Mutating a minibinder against a Calx-beta domain

The target is a Calx-beta domain-containing protein from a Gemmatimonadaceae bacterium.

Target sequence: MEISATQLAAGSQMYSVTYSVTATGEADVTSVEYTDASGDAISLSDVSLPWELTFIASGGATVALTAEGTVDGKLLIEYTASDSAGSNRSSNRSCTR

Starting binder: SISVREFFERAVRILRKLLRNGGISEDYRRDVRMLLKWAEFIVKHGQYRRSYPNVLLRFLRDAASDEDRSIVERYTRELAEEFNS

Co-folded model of the target and the binder:
Amino acid sequence: MEISATQLAAGSQMYSVTYSVTATGEADVTSVEYTDASGDAISLSDVSLPWELTFIASGGATVALTAEGTVDGKLLIEYTASDSAGSNRSSNRSCTR
Amino acid sequence: SISVREFFERAVRILRKLLRNGGISEDYRRDVRMLLKWAEFIVKHGQYRRSYPNVLLRFLRDAASDEDRSIVERYTRELAEEFNS
Repeated sequence: MEISATQLAAGSQMYSVTYSVTATGEADVTSVEYTDASGDAISLSDVSLPWELTFIASGGATVALTAEGTVDGKLLIEYTASDSAGSNRSSNRSCTR
Repeated sequence: SISVREFFERAVRILRKLLRNGGISEDYRRDVRMLLKWAEFIVKHGQYRRSYPNVLLRFLRDAASDEDRSIVERYTRELAEEFNS
């Protein structure tokens, strides 16, 4: 499952971005793909939950998060982005067994 | 050159000092606090990446006005040189 690629608003100079992948129940996350601080796509295999990554991105940057695997329960993926003035933007996706 | 871990451990201390004693503008203080929180997260979770030190230094410089930039450059010059040597 994935959060669609989202462009951060260019009006703010920079954002603190946090990606997270969590589960309630048993989960086997075989891959996580995300867009990093440099705009590059990064792929991780066999990710232990909970998983979290925080980085700084420029205004106008793209954020994207994908997780693949199985779950007996709920699997939640999320990003949050906030600028230095406290404005926030977030998106999440969940799937249930 | 110093490791990414040593860079970030020192960066946390430097940014705390900058906020405490640097005499930077209020608008820039917000940006510095956000970058400090990121550096603290990196140290707390051990999520070091080779590219991150220069990303931090770039954001610190680019967010600063001319006056604030000379201040932050004084605080970070030695650290930047030791990492990039």

All structures and binding effects here are computed predictions, not measurements.

Problem. In the starting design, our first running best, binder D31 rests against target M14 and hydrogen-bonds to target S84. Does D31S weaken binding?

Solution. No, predicted binding looks about the same. Serine only grazes those two residues, so the aspartate's hydrogen bond seems dispensable. The starting design stays.

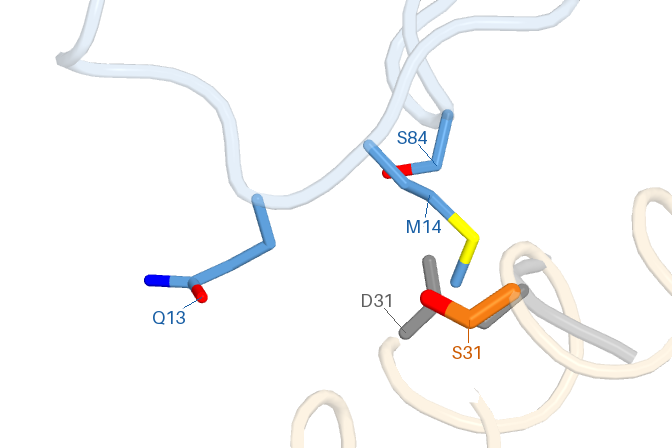
D31S near target Q13, M14 and S84, with the old side chain in gray, the new one in orange and target residues in blue. Throughout, dashed lines are the polar contacts of just the one model drawn; only those that persist from model to model count as bonds in the text.

Problem. Binder D31 contacts target M14 and S84, while L35, on the same helix, packs against target M14 and I56. Do D31K and L35V together hurt binding?

Solution. No, they are predicted to help. K31 lies against M14 and S84, and V35 touches only M14. Elsewhere, binder W38 gains contact with target A37, binder R49 meets target I42, and binder S51 hydrogen-bonds to target S38. The smaller valine may let the binder settle differently, though this variant cannot separate the mutations. Both enter the running best.

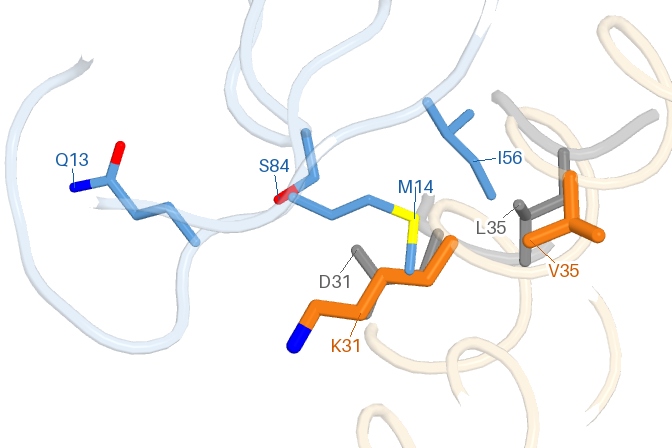
D31K and L35V beside target Q13, M14, I56 and S84.

Problem. Binder M34 lies across target M14, Y15, S16, D83 and S84. Binder F41 covers target L53 and T54, and binder S51 hydrogen-bonds to target S38. Tighter or looser binding after M34H, F41Y and S51Y?

Solution. Much looser, by prediction, with no reliable bound structure. Histidine may fit less well than flexible methionine, or either tyrosine may crowd its site. All three are dropped without a clear culprit.

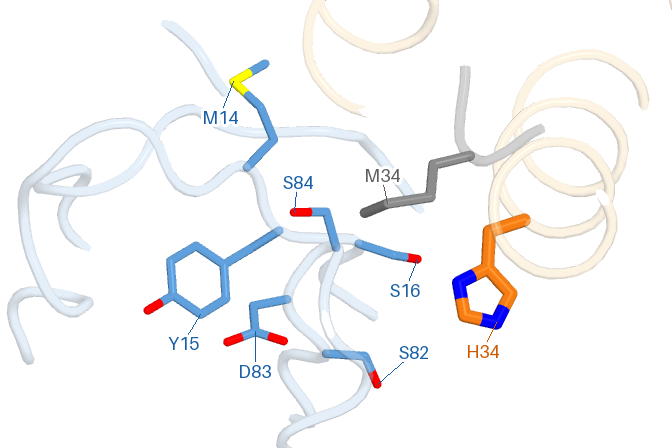
M34H with target M14, Y15, S16, S82, D83 and S84.

Problem. Binder R49, in a loop, forms a salt bridge with target D36 and touches target I42. Binder F59 packs against target M14, I56, A57 and S58, while binder D62 has no lasting contact. What's the verdict on R49K, F59L and D62E?

Solution. Favorable: stronger predicted binding. K49 bridges both target D36 and D40, L59 keeps M14, I56 and S58, and E62 makes a backbone hydrogen bond to target Q13. Binder K31 also bonds to Q13, and binder M34 reaches I56. Better charge pairing and a trimmer hydrophobic side chain could both contribute. All three mutations are carried forward.

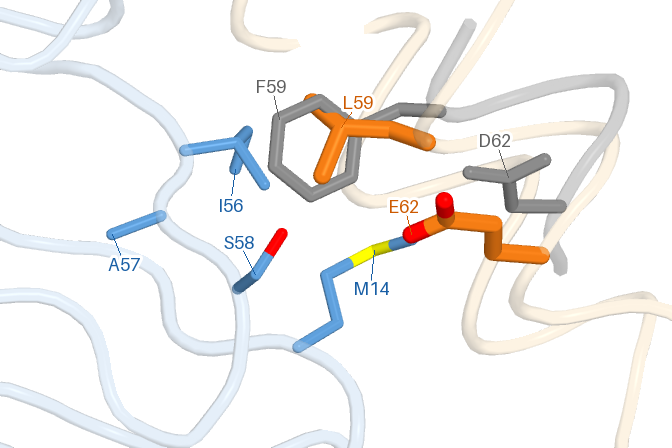
F59L and D62E with target M14, I56, A57 and S58.

Problem. Binder K49 pairs with target D36 and D40, binder L59 sits on target M14, I56 and S58, and binder E62 bonds to target Q13. Do K49Q, L59I and E62D weaken binding?

Solution. Yes, greatly in the prediction, which finds no convincing complex. Neutral glutamine cannot form salt bridges, and isoleucine's branch near the backbone may fit poorly, but neither effect is isolated. The running best stands.

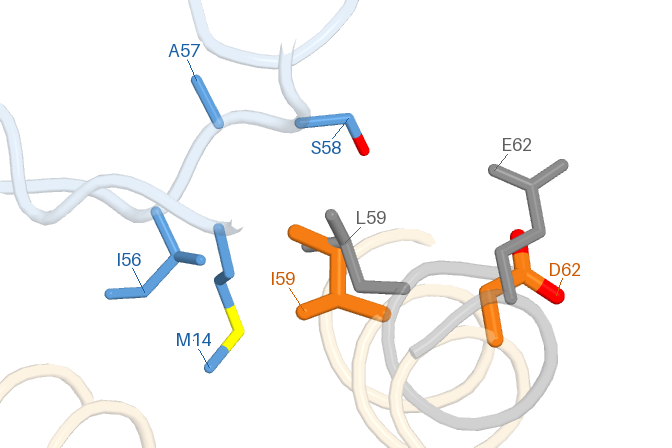
L59I and E62D with target M14, I56, A57 and S58.

Problem. Binder V35 touches target M14. Does V35L, a return to the starting residue, hurt binding?

Solution. Yes, it is predicted to hurt badly. Leucine regains target I56, yet binder W38 loses target A37 and binder K49 loses its salt bridges to target D36 and D40. The extra bulk probably shifts the binder, so a local gain costs contacts farther away. Valine stays.

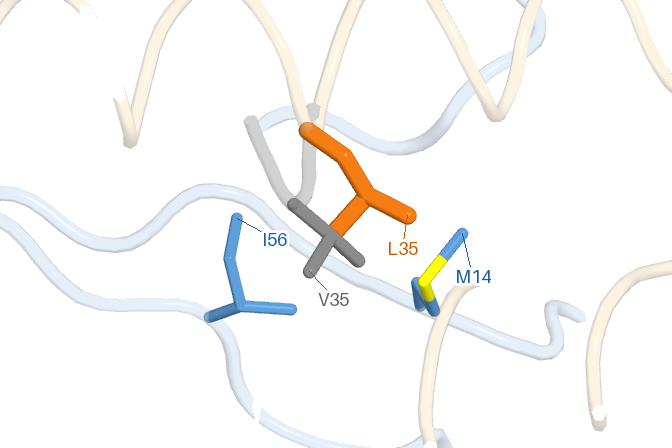
V35L beside target M14 and I56.

Problem. Binder R30 only brushes target S84. Tighter or looser binding after R30A?

Solution. Far looser, as modelled. Alanine still brushes S84, and binder W38 gains a hydrogen bond to the backbone of target T54. However, binder K31 loses its packing on S84, and binder E62 its bond to target Q13. The pose seems to shift, though the local contacts do not explain so large a penalty. Arginine is retained.

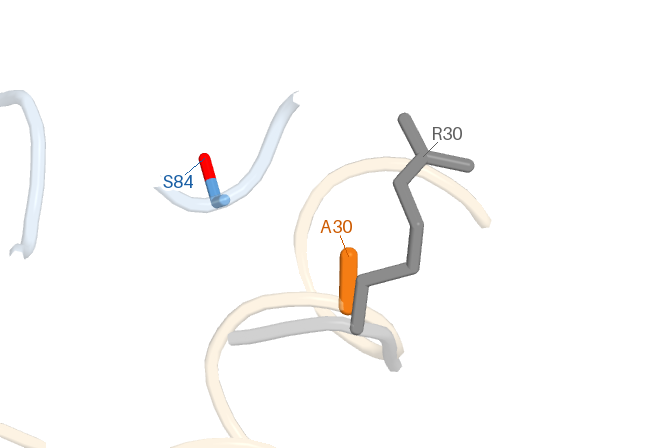
R30A near target S84.

Problem. Binder K49 bridges target D36 and D40, and binder L59 contacts target M14, I56 and S58. What's the verdict on the reversions K49R and L59F?

Solution. Unfavorable: much weaker predicted binding. R49 lies against target I42 without either salt bridge. F59 adds target A57, while binder E62 loses target Q13. Positive charge alone is apparently not enough at 49, or the ring at 59 displaces the loop from its partners. Neither reversion is kept.

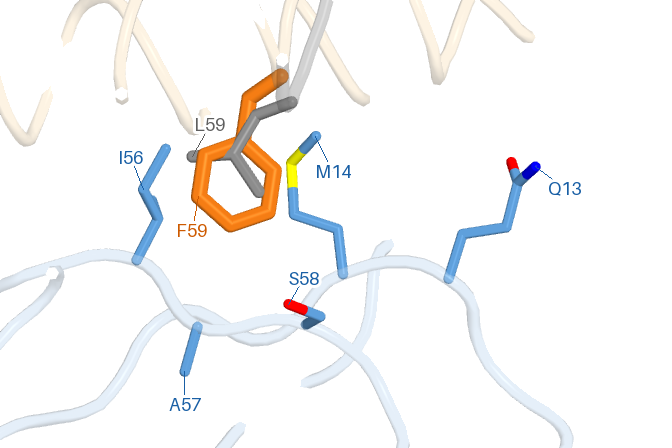
L59F with target Q13, M14, I56, A57 and S58.

Problem. Binder A64 sits in a loop and has no consistent contact with the target. Does A64P weaken binding?

Solution. Yes, severely by prediction, and the binder cannot be placed reliably. Proline restricts the backbone and lacks an amide hydrogen, so it may distort the link between the binder's third and fourth helices. Alanine stays.

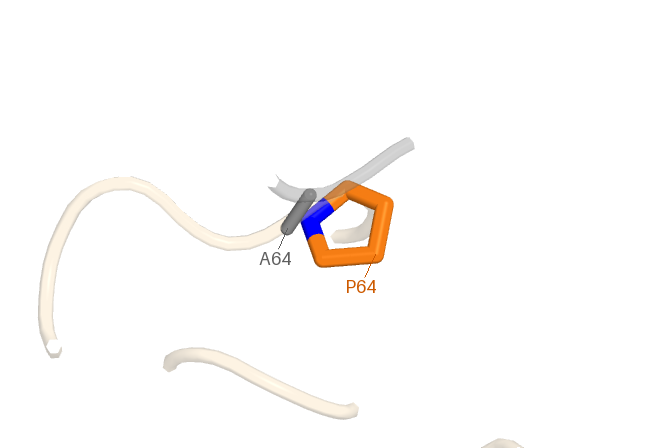
A64P, with no target residue near enough to draw.

Problem. Binder D68, on the fourth helix, makes no lasting contact with the target. Does D68E hurt binding?

Solution. No, computed binding is essentially unchanged. Glutamate also stays clear of the target and keeps the same charge, which probably explains the tolerance. The running best keeps D68.

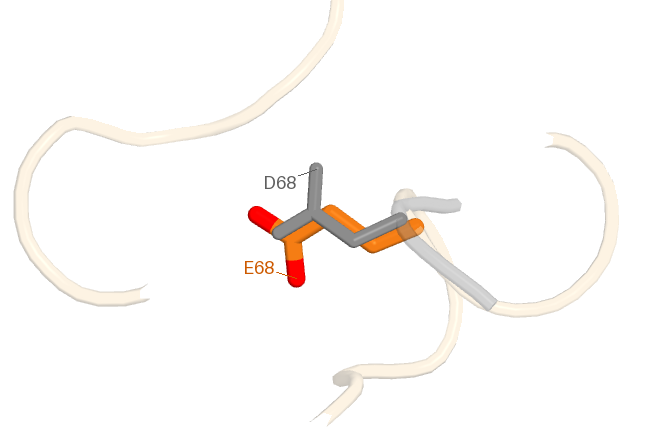
D68E, with no target residue close enough to show.

Problem. Binder K31 hydrogen-bonds to target Q13 and touches target M14 and S84. Binder Y52 hydrogen-bonds to target D36 and packs against it and A37. Binder L59 meets target M14, I56 and S58. Tighter or looser binding after K31H, Y52R and L59M?

Solution. Much looser in the model, which gives no trustworthy arrangement. Arginine could in principle pair with D36, but may not replace the ring's packing. The other two mutations could equally be responsible, and none is adopted.

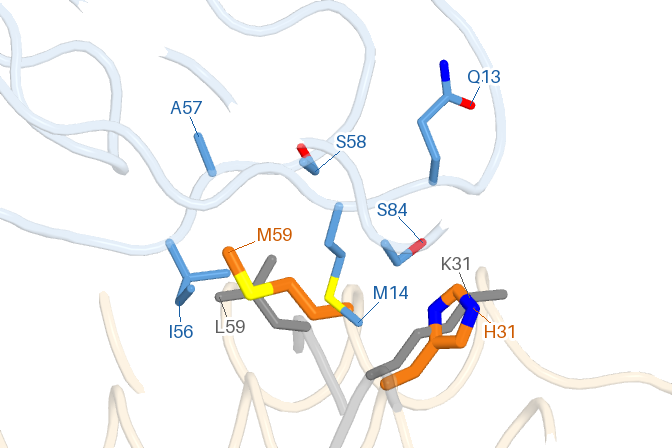
K31H and L59M with target Q13, M14, I56, A57, S58 and S84.

Problem. Binder Q47, in the same loop as K49, just grazes target L53. What's the verdict on Q47L?

Solution. Favorable: stronger predicted binding. Leucine also only grazes L53, and binder K31 and E62 both lose their hydrogen bonds to target Q13. These contacts do not explain the gain, although the Q13 bonds appear inessential. Q47L joins the running best.

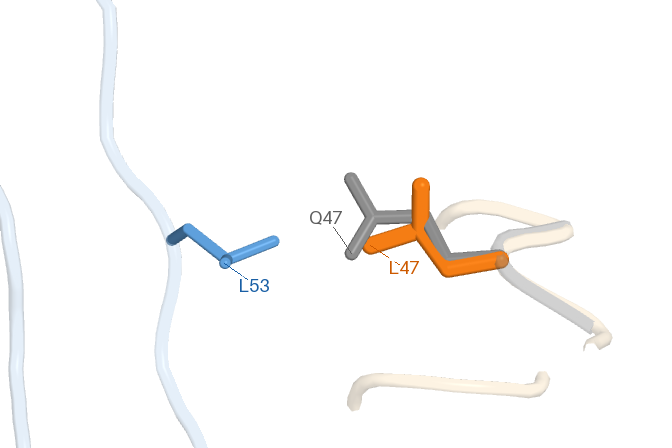
Q47L near target L53.

Problem. Binder Y52 packs against target D36 and A37 and hydrogen-bonds to D36. Does Y52F weaken binding?

Solution. Yes, the prediction says it does. Phenylalanine preserves the packing but loses the hydrogen bond. Since the two side chains differ only by a hydroxyl, that group's bond to the aspartate is probably what matters. Tyrosine stays.

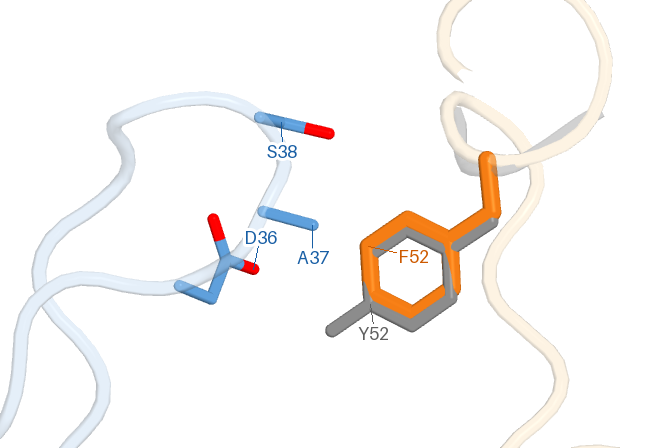
Y52F beside target D36, A37 and S38.

Problem. Binder V55 rests on target A37 and S38, and binder L59 on target M14 and I56. Do V55G and L59M hurt binding?

Solution. Yes, predicted binding suffers greatly. G55 has no lasting contact, M59 keeps only I56, and binder Y52 loses A37. Glycine removes a packing side chain and may loosen the helix, though methionine could share the blame. Both are discarded.

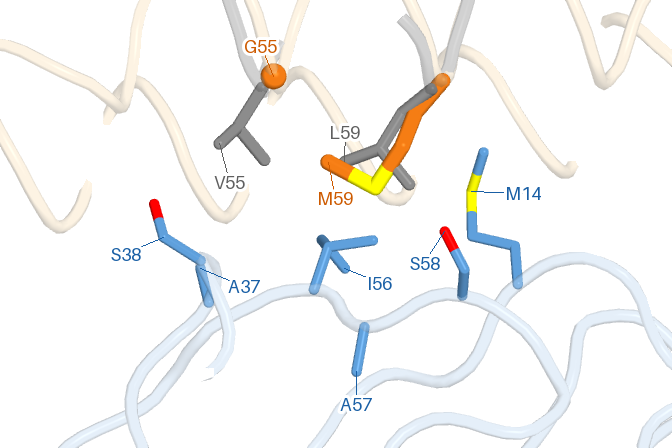
V55G and L59M with target M14, A37, S38, I56, A57 and S58.

Problem. Binder M34 spans target M14, Y15, S16, I56, D83 and S84. Binder K49 pairs with target D36 and D40, and binder Y52 holds D36 and A37. Tighter or looser binding after M34D, K49H and Y52H?

Solution. Far looser, by prediction, with no dependable bound model. Aspartate would bring negative charge close to D83 and hydrophobic residues, while mostly neutral histidine is a poor substitute for lysine. The individual costs are unknown, and the running best is unchanged.

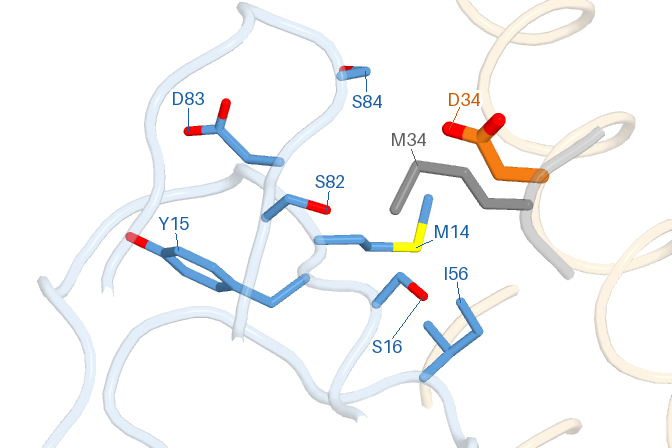
M34D with target M14, Y15, S16, I56, S82, D83 and S84.

Problem. Binder R30 makes only glancing contact with target S84. What's the verdict on R30N?

Solution. Indifferent: no real change in predicted binding. Asparagine has no lasting target contact, so neither arginine's charge nor its reach seems essential. The contacts leave open why alanine fared so differently in an earlier design. R30 remains.

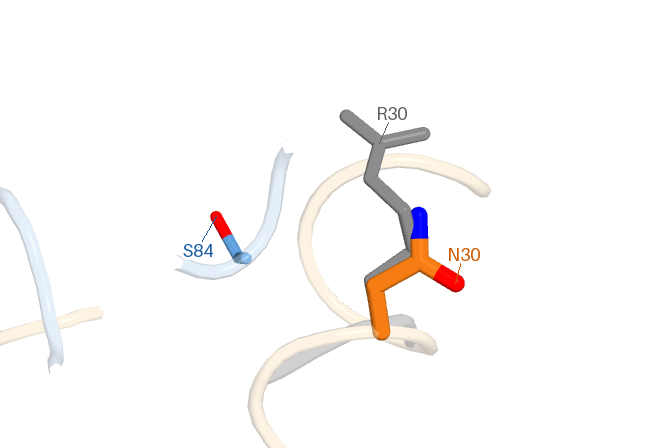
R30N near target S84.

Problem. Binder K49 forms salt bridges with target D36 and D40, while binder Y52 bonds to D36 and touches target A37. Do K49E and Y52L weaken binding?

Solution. Yes, by a large predicted margin. Neither new residue holds on to the target, and binder W38 loses A37. Glutamate probably repels the aspartates, and leucine cannot hydrogen-bond to D36. Neither mutation is kept.

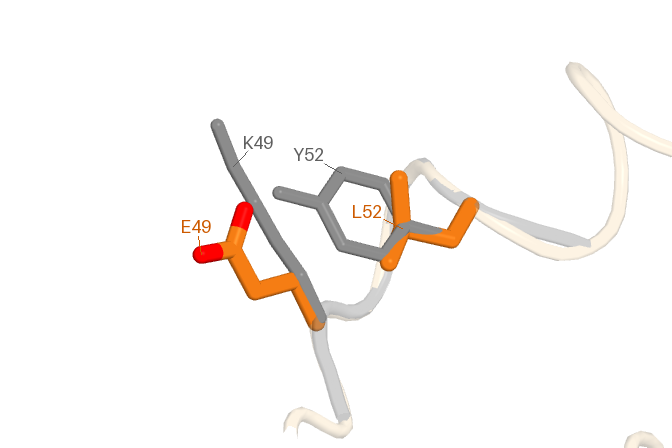
K49E and Y52L, with the old binder overlaid on the new pose and no target residue close enough to draw.

Problem. Binder K49 and Y52 share target D36, with K49 also reaching target D40 and Y52 target A37. Do K49Q and Y52F hurt binding?

Solution. Yes, they are predicted to hurt badly, leaving no credible complex. Y52F alone cost less, which suggests that removing the lysine's salt bridges adds a penalty of its own. The running best stands.

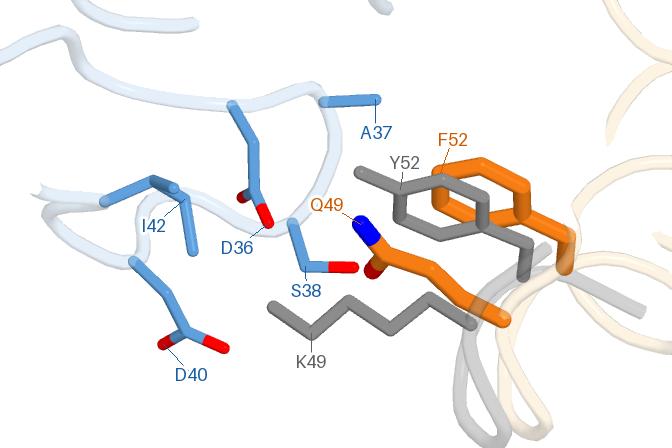
K49Q and Y52F with target D36, A37, S38, D40 and I42.

The best design overall carries D31K, L35V, Q47L, R49K, F59L and D62E. It is predicted to bind far better than the start, with a confidently modelled interface.

Final binder: SISVREFFERAVRILRKLLRNGGISEDYRRKVRMVLKWAEFIVKHGLYKRSYPNVLLRLLREAASDEDRSIVERYTRELAEEFNS

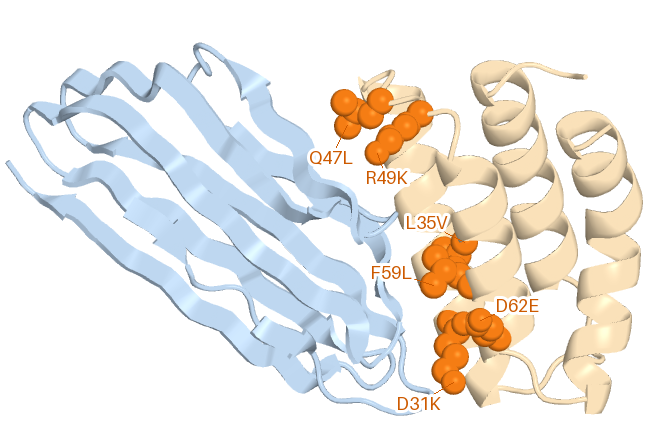
The final complex, with the target in pale blue, the binder in pale orange and side chains that differ from the start as orange spheres.

On the target's strands, the predictions favor hydrophobic side chains of well-matched size. Binder M34 spreads over target M14, Y15, S16, I56, D83 and S84, with binder K31 alongside on M14 and S84. Binder V35 and L59 meet target M14, and L59 also reaches I56. The best support for a size limit is at binder position 35, where valine clearly beats leucine. Binder W38 lies on target A37, F55 and I56, and binder F41 on target L53 and T54, though neither is tested alone.

Around target D36 and D40, the predictions favor a positive charge and a hydrogen-bond donor: lysine at binder position 49 and tyrosine, with its hydroxyl, at 52. Next to them, small polar binder S51 bonds to target S38, and binder V55 packs against target A37 and S38. Leucine is preferred to glutamine at binder position 47, for reasons the contacts do not reveal.

The predictions argue against extra bulk at binder position 35, phenylalanine at 52, alanine at 30 and proline at 64. Combined mutations also caution against replacing binder M34, K49 or L59, or putting glycine at 55. Judge each mutation by the whole interface, since an added local contact can come with weaker predicted binding.